# Residue replacements in a minibinder for an ACT domain-containing protein

The target is an ACT domain-containing protein from Gammaproteobacteria.

Target sequence, possibly a single domain: MSRAFAIELEQAEGALLRLLGTIERRGFALAGLQADPTGSGGLSVRLSVDGERDPNVLCRQLERLVDVREVRLLPEPPEETPDTFQATWLQG

Starting binder: MSREERLKKIKKRLLKIAKKGKPVQRWDKDGNLIIQAGGDVIEIPPEDAHAAAEMFFNLKLKLANQ

Predicted structure:
């Protein structure tokens, strides 16, 4: 089972590595990552993990990191998504 | 090939992909790190995956500061 997070990081060297290290130390397997610079001097990260541990606990741990401006646990997409409805998730 | 030489080759490949828009990183079920953008795909074995992710992030950050 995979869960995704939306994370805003400070644009600092090592910030992503510290983020990834925390996730692995908590027992989640990294599954996906996308990181892009923002116009506000930060890094916009979409990250997904596999695991059966409670992702809300991970979310709280990530919030404590000095490099993290904000973190949100994203809703899990429906398994039976109609073809036309899948685009709705990408409009935001 | 030494680890240093292997990582240098990986870094060169990562730089090319980092210059393309919207690269995506994912881990497959075998633990390989897959980095892809614009039709290019790099597969990095598990023993190099964390170093490669670090290099790729640093390259993207460096490009964003230019």
């Amino acid at each position: 089972m995979s869960r995704a997070f939306a994370i805003e990081l400070e644009q600092a060297e090592g910030a992503l590595l510290r983020l990834l290290g925390t996730i692995e130390r908590r027992g989640f397997a990294l599954a996906g990552l996308q990181a892009d610079p923002t116009g506000s001097g930060g890094l916009s990260v979409r990250l997904s993990v596999d695991g059966e541990r409670d992702p809300n606990v991970l979310c709280r741990q990530l919030e404590r990191l000095v490099d993290v401006r904000e973190v949100r646990l994203l809703p899990e997409p429906p398994e039976e998504t109609p073809d036309t409805f899948q685009a709705t998730w990408l409009q935001g | 090939m030494s680890r240093e030489e292997r990582l240098k080759k990986i870094k060169k490949r990562l730089l090319k992909i980092a210059k393309k828009g919207k690269p995506v990183q994912r881990w497959d079920k075998d633990g390989n790190l897959i980095i892809q953008a614009g039709g290019d795909v790099i597969e990095i074995p598990p023993e190099d995956a964390h170093a490669a992710a670090e290099m790729f992030f640093n390259l993207k950050l460096k490009l964003a500061n230019q």

All structures and outcomes here are computed rather than measured, so real binding may differ.

## Phe57Ile

The first candidate changes Phe57, in the binder's second helix. Its contacts are unknown because the starting design cannot be placed reliably on the target. With isoleucine, computed binding goes up sharply, and this becomes the parent, the design that further replacements build on.

Ile57 nestles against the target's Leu16, Ala35 and Leu43. This hydrophobic patch probably accommodates an aliphatic side chain more easily than a bulky ring.

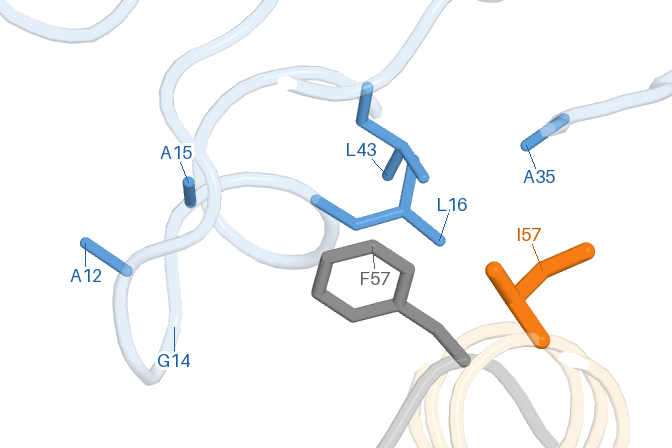
Phe57Ile, with the old side chain in gray, the new one in orange, and target residues including Leu16, Ala35 and Leu43 in blue. The close-ups each come from a single predicted structure, whose polar contacts are dashed; the text goes by what most predictions agree on, which may be fewer bonds.

## Ala53Pro

Proline replaces Ala53, a second-helix residue that grazes the target's Leu16, Leu20 and Leu33. Predicted affinity decreases steeply, and no reliable complex emerges. Proline cannot donate a backbone hydrogen bond, so it likely distorts the helix.

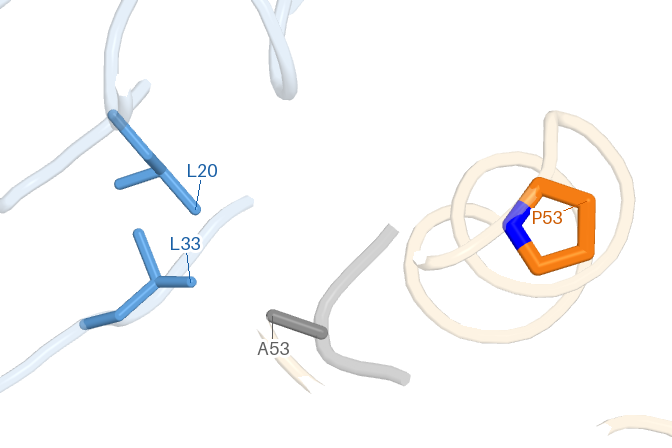
Ala53Pro overlaid on the parent's pose, beside target Leu20 and Leu33.

## Gln25Phe + Leu61Pro

Gln25, in the binder's first strand, rests against target Leu33 and pairs with its backbone. Leu61, in the second helix, contacts target Pro37 and Leu43. Changing them to phenylalanine and proline is computed to be highly unfavorable.

The binder's placement becomes uncertain. Proline in a helix is a plausible cause, but the two effects cannot be separated.

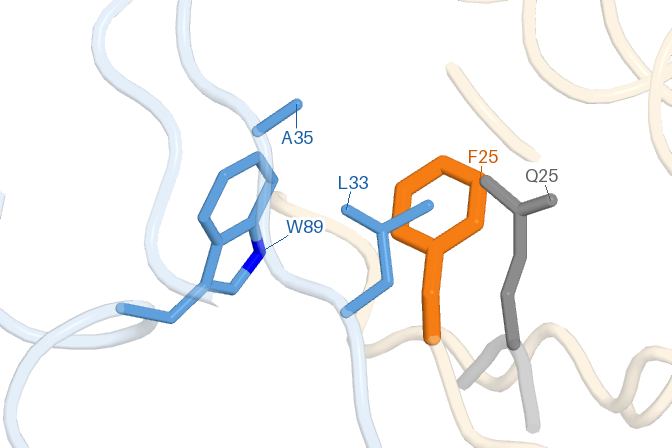
Gln25Phe with target Leu33, Ala35 and Trp89.

## Ala53Leu

Ala53, lightly touching target Leu16, Leu20 and Leu33, now becomes leucine. This candidate is predicted to bind far worse.

Leu53 meets target Leu16 and Leu33, while binder Pro23 gains a backbone hydrogen bond to target Gln34 and binder Lys60 a salt bridge with target Asp36. However, binder His50 loses its packing against target Glu24 and Leu30, as does binder Glu54 against Leu16. The extra bulk seems to shift the helix.

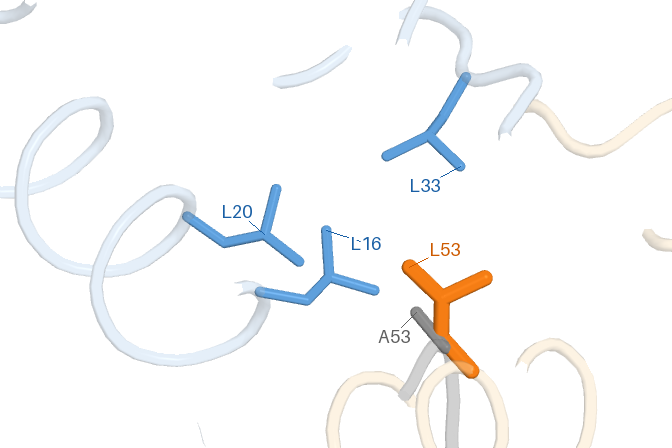
Ala53Leu among target Leu16, Leu20 and Leu33.

## Ala51Arg

Arginine takes the place of Ala51, which brushes target Leu17 from the second helix. Predicted affinity increases, and Arg51 joins Ile57 in the parent.

The contact with Leu17 stays marginal, and binder Glu54 stops leaning on target Leu16. The contacts do not explain the gain.

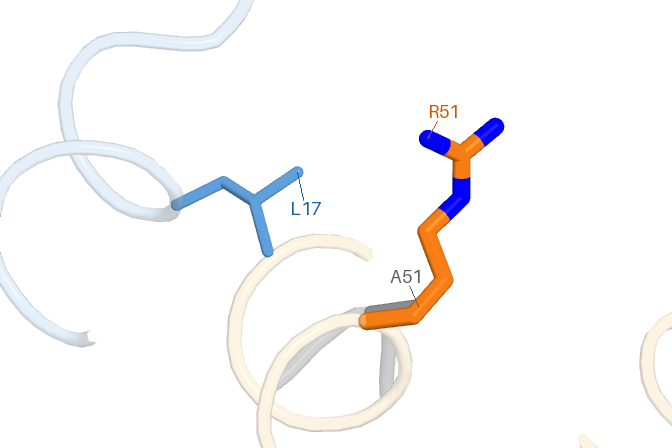
Ala51Arg next to target Leu17.

## Gln25Met + Trp27Asn

This candidate puts methionine and asparagine into the first strand. Gln25 pairs with target Leu33, while Trp27 lies across target Leu30, Ala31, Gly32 and Leu33 and shares a backbone hydrogen bond with Ala31. Computed binding goes down a long way.

No dependable arrangement is found. Losing tryptophan's broad surface may undermine the strand pairing, though methionine could contribute too.

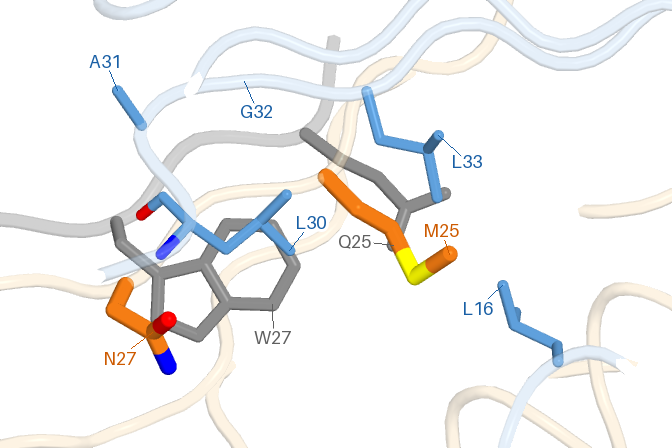
Gln25Met + Trp27Asn with target Leu16 and Leu30 through Leu33.

## Lys9Arg

Lys9, in the binder's first helix, has no consistent contact with the target. With arginine there, predicted affinity is essentially unchanged, and the parent keeps lysine. Arginine finds no lasting partner either, as might be expected away from the interface.

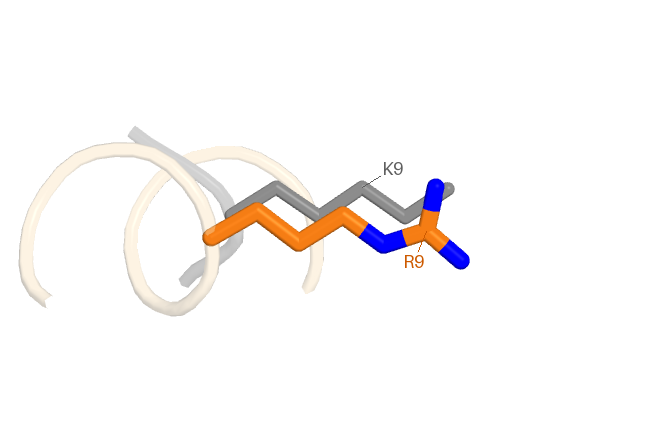
Lys9Arg, with no target residue near enough to draw.

## Glu54Leu

Leucine replaces Glu54, a second-helix residue that hydrogen-bonds to the backbone of target Gly14. The replacement is computed to be very unfavorable, leaving the binder without a clear position.

Gly14 lies just before a target helix, where exposed backbone NH groups typically welcome a negative charge. Leucine may cover those groups without satisfying them.

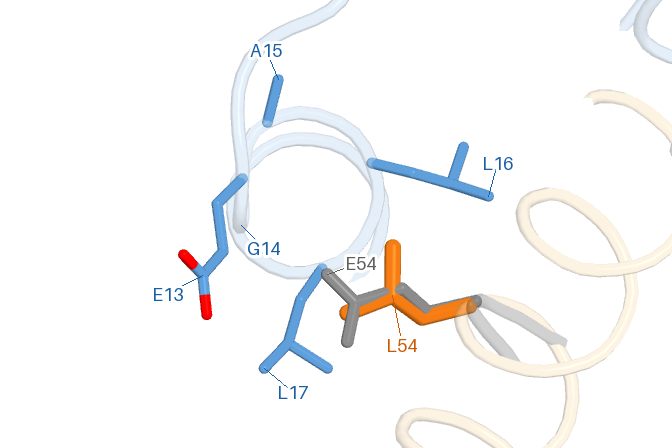
Glu54Leu overlaid on the parent's pose, near target Glu13 through Leu17.

## Trp27Glu + Arg51Phe

Trp27, spanning target Leu30 through Leu33, becomes glutamate, and Arg51, skimming target Leu17, becomes phenylalanine. The pair is predicted to bind much worse.

The modelled complex is too uncertain to read. A charge on tryptophan's largely nonpolar patch is probably costly, although neither replacement is tested alone.

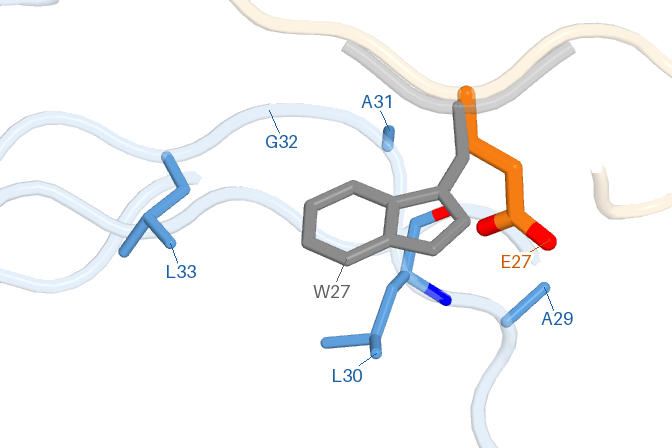
Trp27Glu overlaid on the parent's pose, along target Ala29 through Leu33.

## His50Ile

His50, in the second helix, contacts target Leu20, Glu24 and Leu30 and hydrogen-bonds to Glu24. Swapping in isoleucine leaves computed binding about level, so histidine stays.

Ile50 reaches the same residues without the hydrogen bond, suggesting that packing can suffice here. Binder Glu54 also trades its bond to target Gly14 for contact with Leu17.

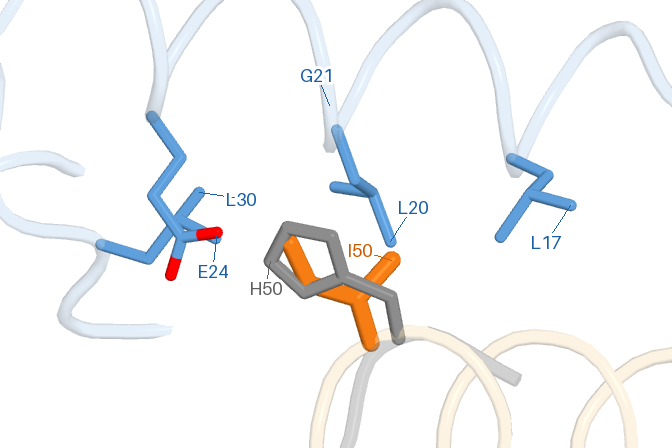
His50Ile with target residues including Leu20, Glu24 and Leu30.

## Leu61Glu

Glutamate replaces Leu61, which sits against target Pro37 and Leu43. Predicted affinity decreases greatly.

Glu61 still touches Pro37 and hydrogen-bonds to target Gln11, but no longer reaches Leu43. The new bond apparently cannot repay the cost of putting a charge on a hydrophobic patch.

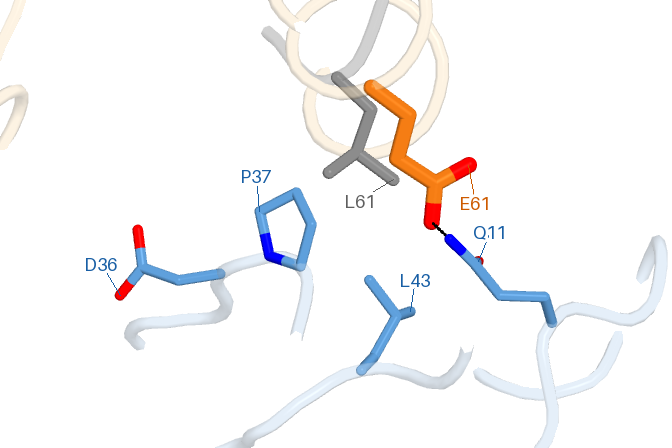
Leu61Glu with target Gln11, Asp36, Pro37 and Leu43.

## Arg51Lys + Glu54Asp

Both replacements preserve charge: lysine for Arg51, at the fringe of target Leu17, and aspartate for Glu54, bonded to target Gly14. The candidate is predicted to bind about as well as the parent and is not kept.

Lys51 only grazes Leu17, while Asp54 rests against it and lacks the Gly14 bond. Charge may matter more at position 54 than that particular bond.

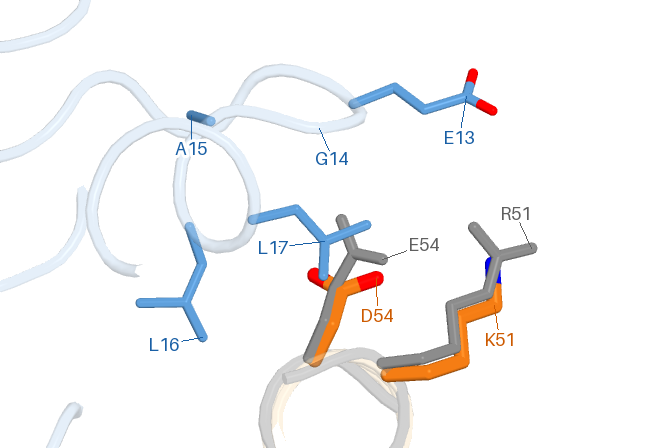
Arg51Lys + Glu54Asp beside target Glu13 through Leu17.

## Trp27Leu

Trp27, covering target Leu30 through Leu33, becomes leucine. Computed binding goes down sharply, and the binder cannot be positioned with confidence.

Hydrophobicity alone appears insufficient. Target Gly32 has no side chain, which probably leaves a shallow surface suited to a wide, flat ring.

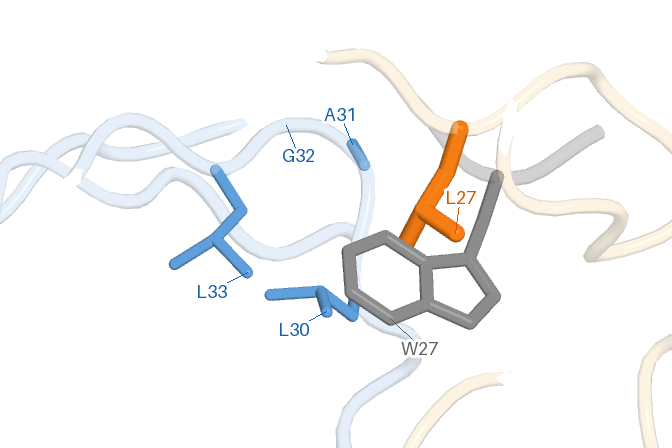
Trp27Leu with target Leu30, Ala31, Gly32 and Leu33.

## Arg26Trp

Tryptophan replaces Arg26, a first-strand residue in glancing contact with target Ala31 and Gly32. This is computed to be unfavorable.

Trp26 engages them no more closely, and binder Glu54 regains contact with target Leu16. Neither observation accounts for the decline.

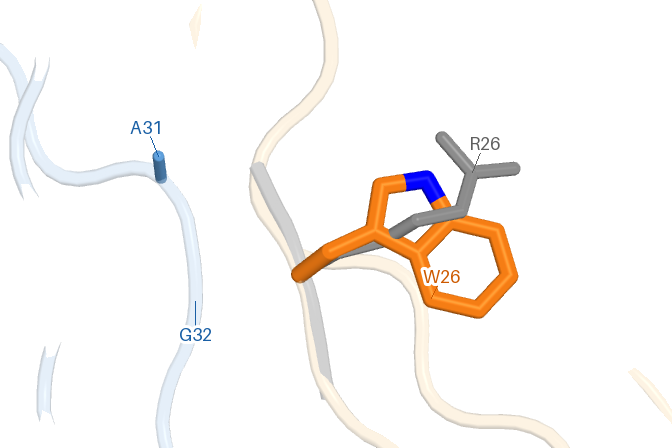
Arg26Trp near target Ala31 and Gly32.

## Glu54Asp

Glu54, hydrogen-bonded to target Gly14, is now shortened to aspartate on its own. Predicted affinity holds steady, and the parent retains glutamate.

Asp54 again exchanges that bond for contact with target Leu17. Set beside the leucine result, this suggests that either acid suits the start of the target helix.

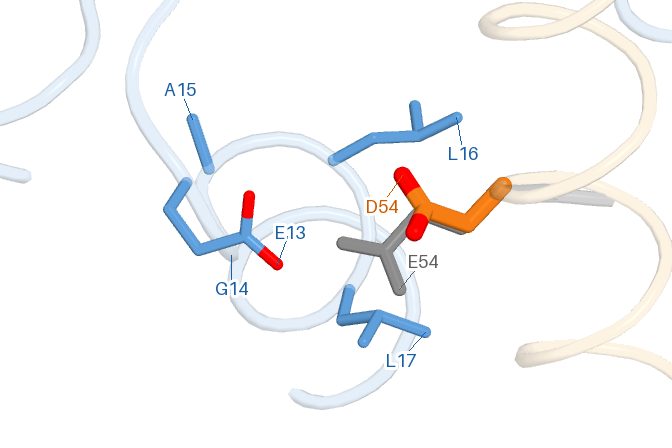
Glu54Asp with target Glu13 through Leu17.

## Ile57Met

In the current parent, Ile57 touches target Leu16 and Ala35. Methionine makes little difference to computed binding and is not adopted.

Met57 contacts target Ala35 and Leu43 but leaves Leu16, perhaps an even trade within the same patch.

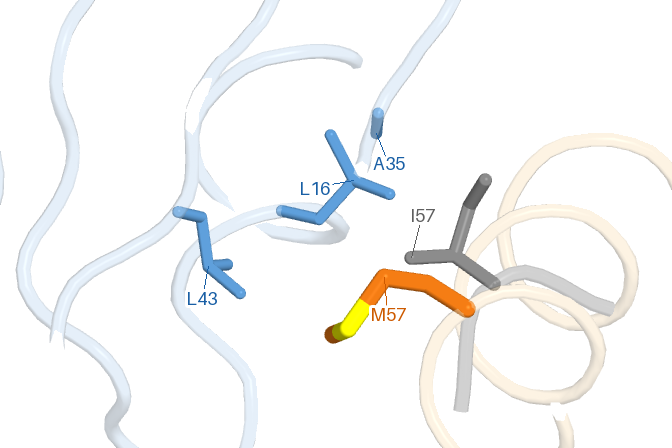
Ile57Met among target Leu16, Ala35 and Leu43.

## Arg51Val + Ile57Val

Valines replace both Arg51, which brushes target Leu17, and Ile57, which meets target Leu16 and Ala35. The candidate is predicted to bind better and becomes the parent.

Val51 remains at the edge of Leu17, while Val57 contacts Leu16, Ala35 and Leu43. Binder Glu54 now nestles against target Gly14 and adds hydrogen bonds to the backbones of Ala15 and Leu16. Smaller side chains may let the helix settle closer, but neither valine can take the credit alone.

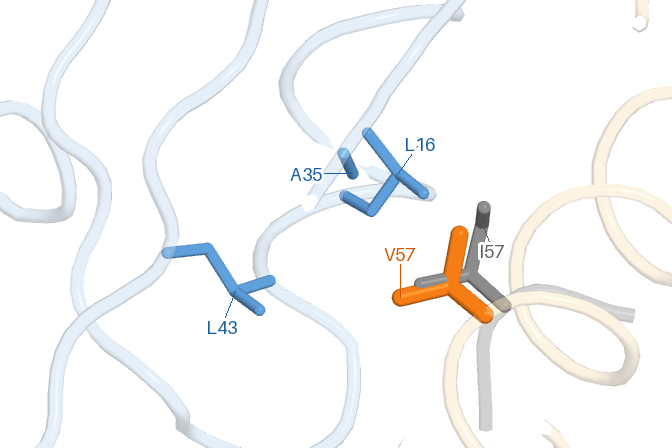
Ile57Val with target Leu16, Ala35 and Leu43.

## Gln25Val

Gln25, which lies against target Leu33 and pairs with its backbone, becomes valine. Computed binding goes up, and the replacement is kept.

Val25 preserves both interactions and adds contact with target Trp89. Being hydrophobic and well suited to strands, valine plausibly steadies the pairing while extending the packing.

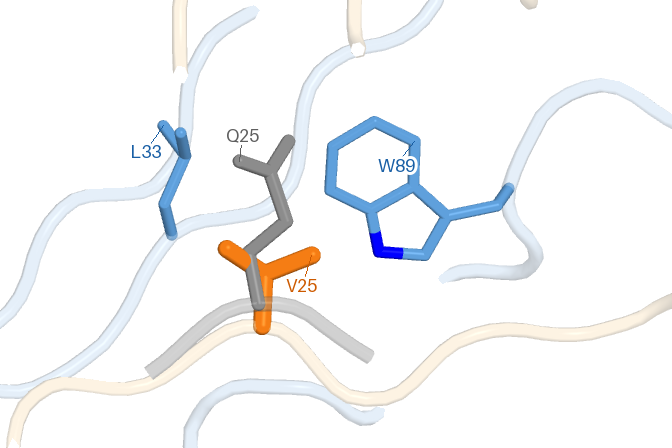
Gln25Val with target Leu33 and Trp89.

## What the predictions favor

The best design carries Gln25Val + Ala51Val + Phe57Val relative to the start. It is predicted to bind far better, with a confidently modelled interface.

Final binder: MSREERLKKIKKRLLKIAKKGKPVVRWDKDGNLIIQAGGDVIEIPPEDAHVAAEMFVNLKLKLANQ

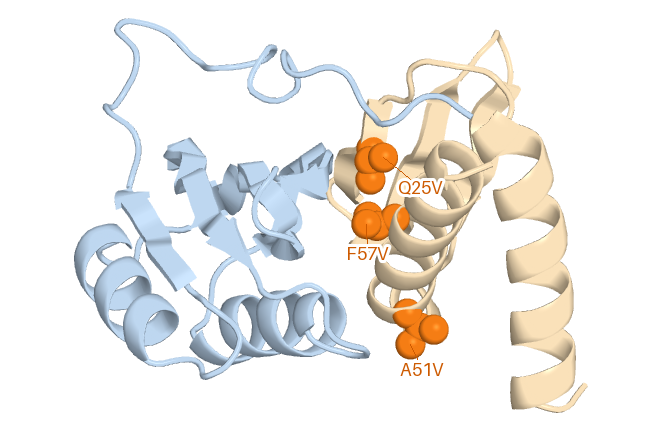
The final complex, with the target in pale blue, the binder in pale orange and side chains that differ from the start as orange spheres.

The predictions favor a binder strand that pairs with the backbone of target Ala31 and Leu33, with valine at position 25 and tryptophan's broad ring at 27. Binder Pro23, Val25, Phe56 and Lys60 gather around target Trp89.

Along the binder's second helix, they favor an aliphatic residue at 57 for target Leu16, Ala35 and Leu43, and leucine at 61 for Pro37 and Leu43. Position 54 does best with an acid facing the backbone of target Gly14 through Leu17, and 53 with a small alanine. Histidine or isoleucine serves at 50, while 51 accepts arginine, lysine or valine.

They disfavor proline in this helix, extra bulk at 53, phenylalanine at 57, tryptophan at 26, a smaller residue at 27, a hydrophobic one at 54 and a negative charge at 61.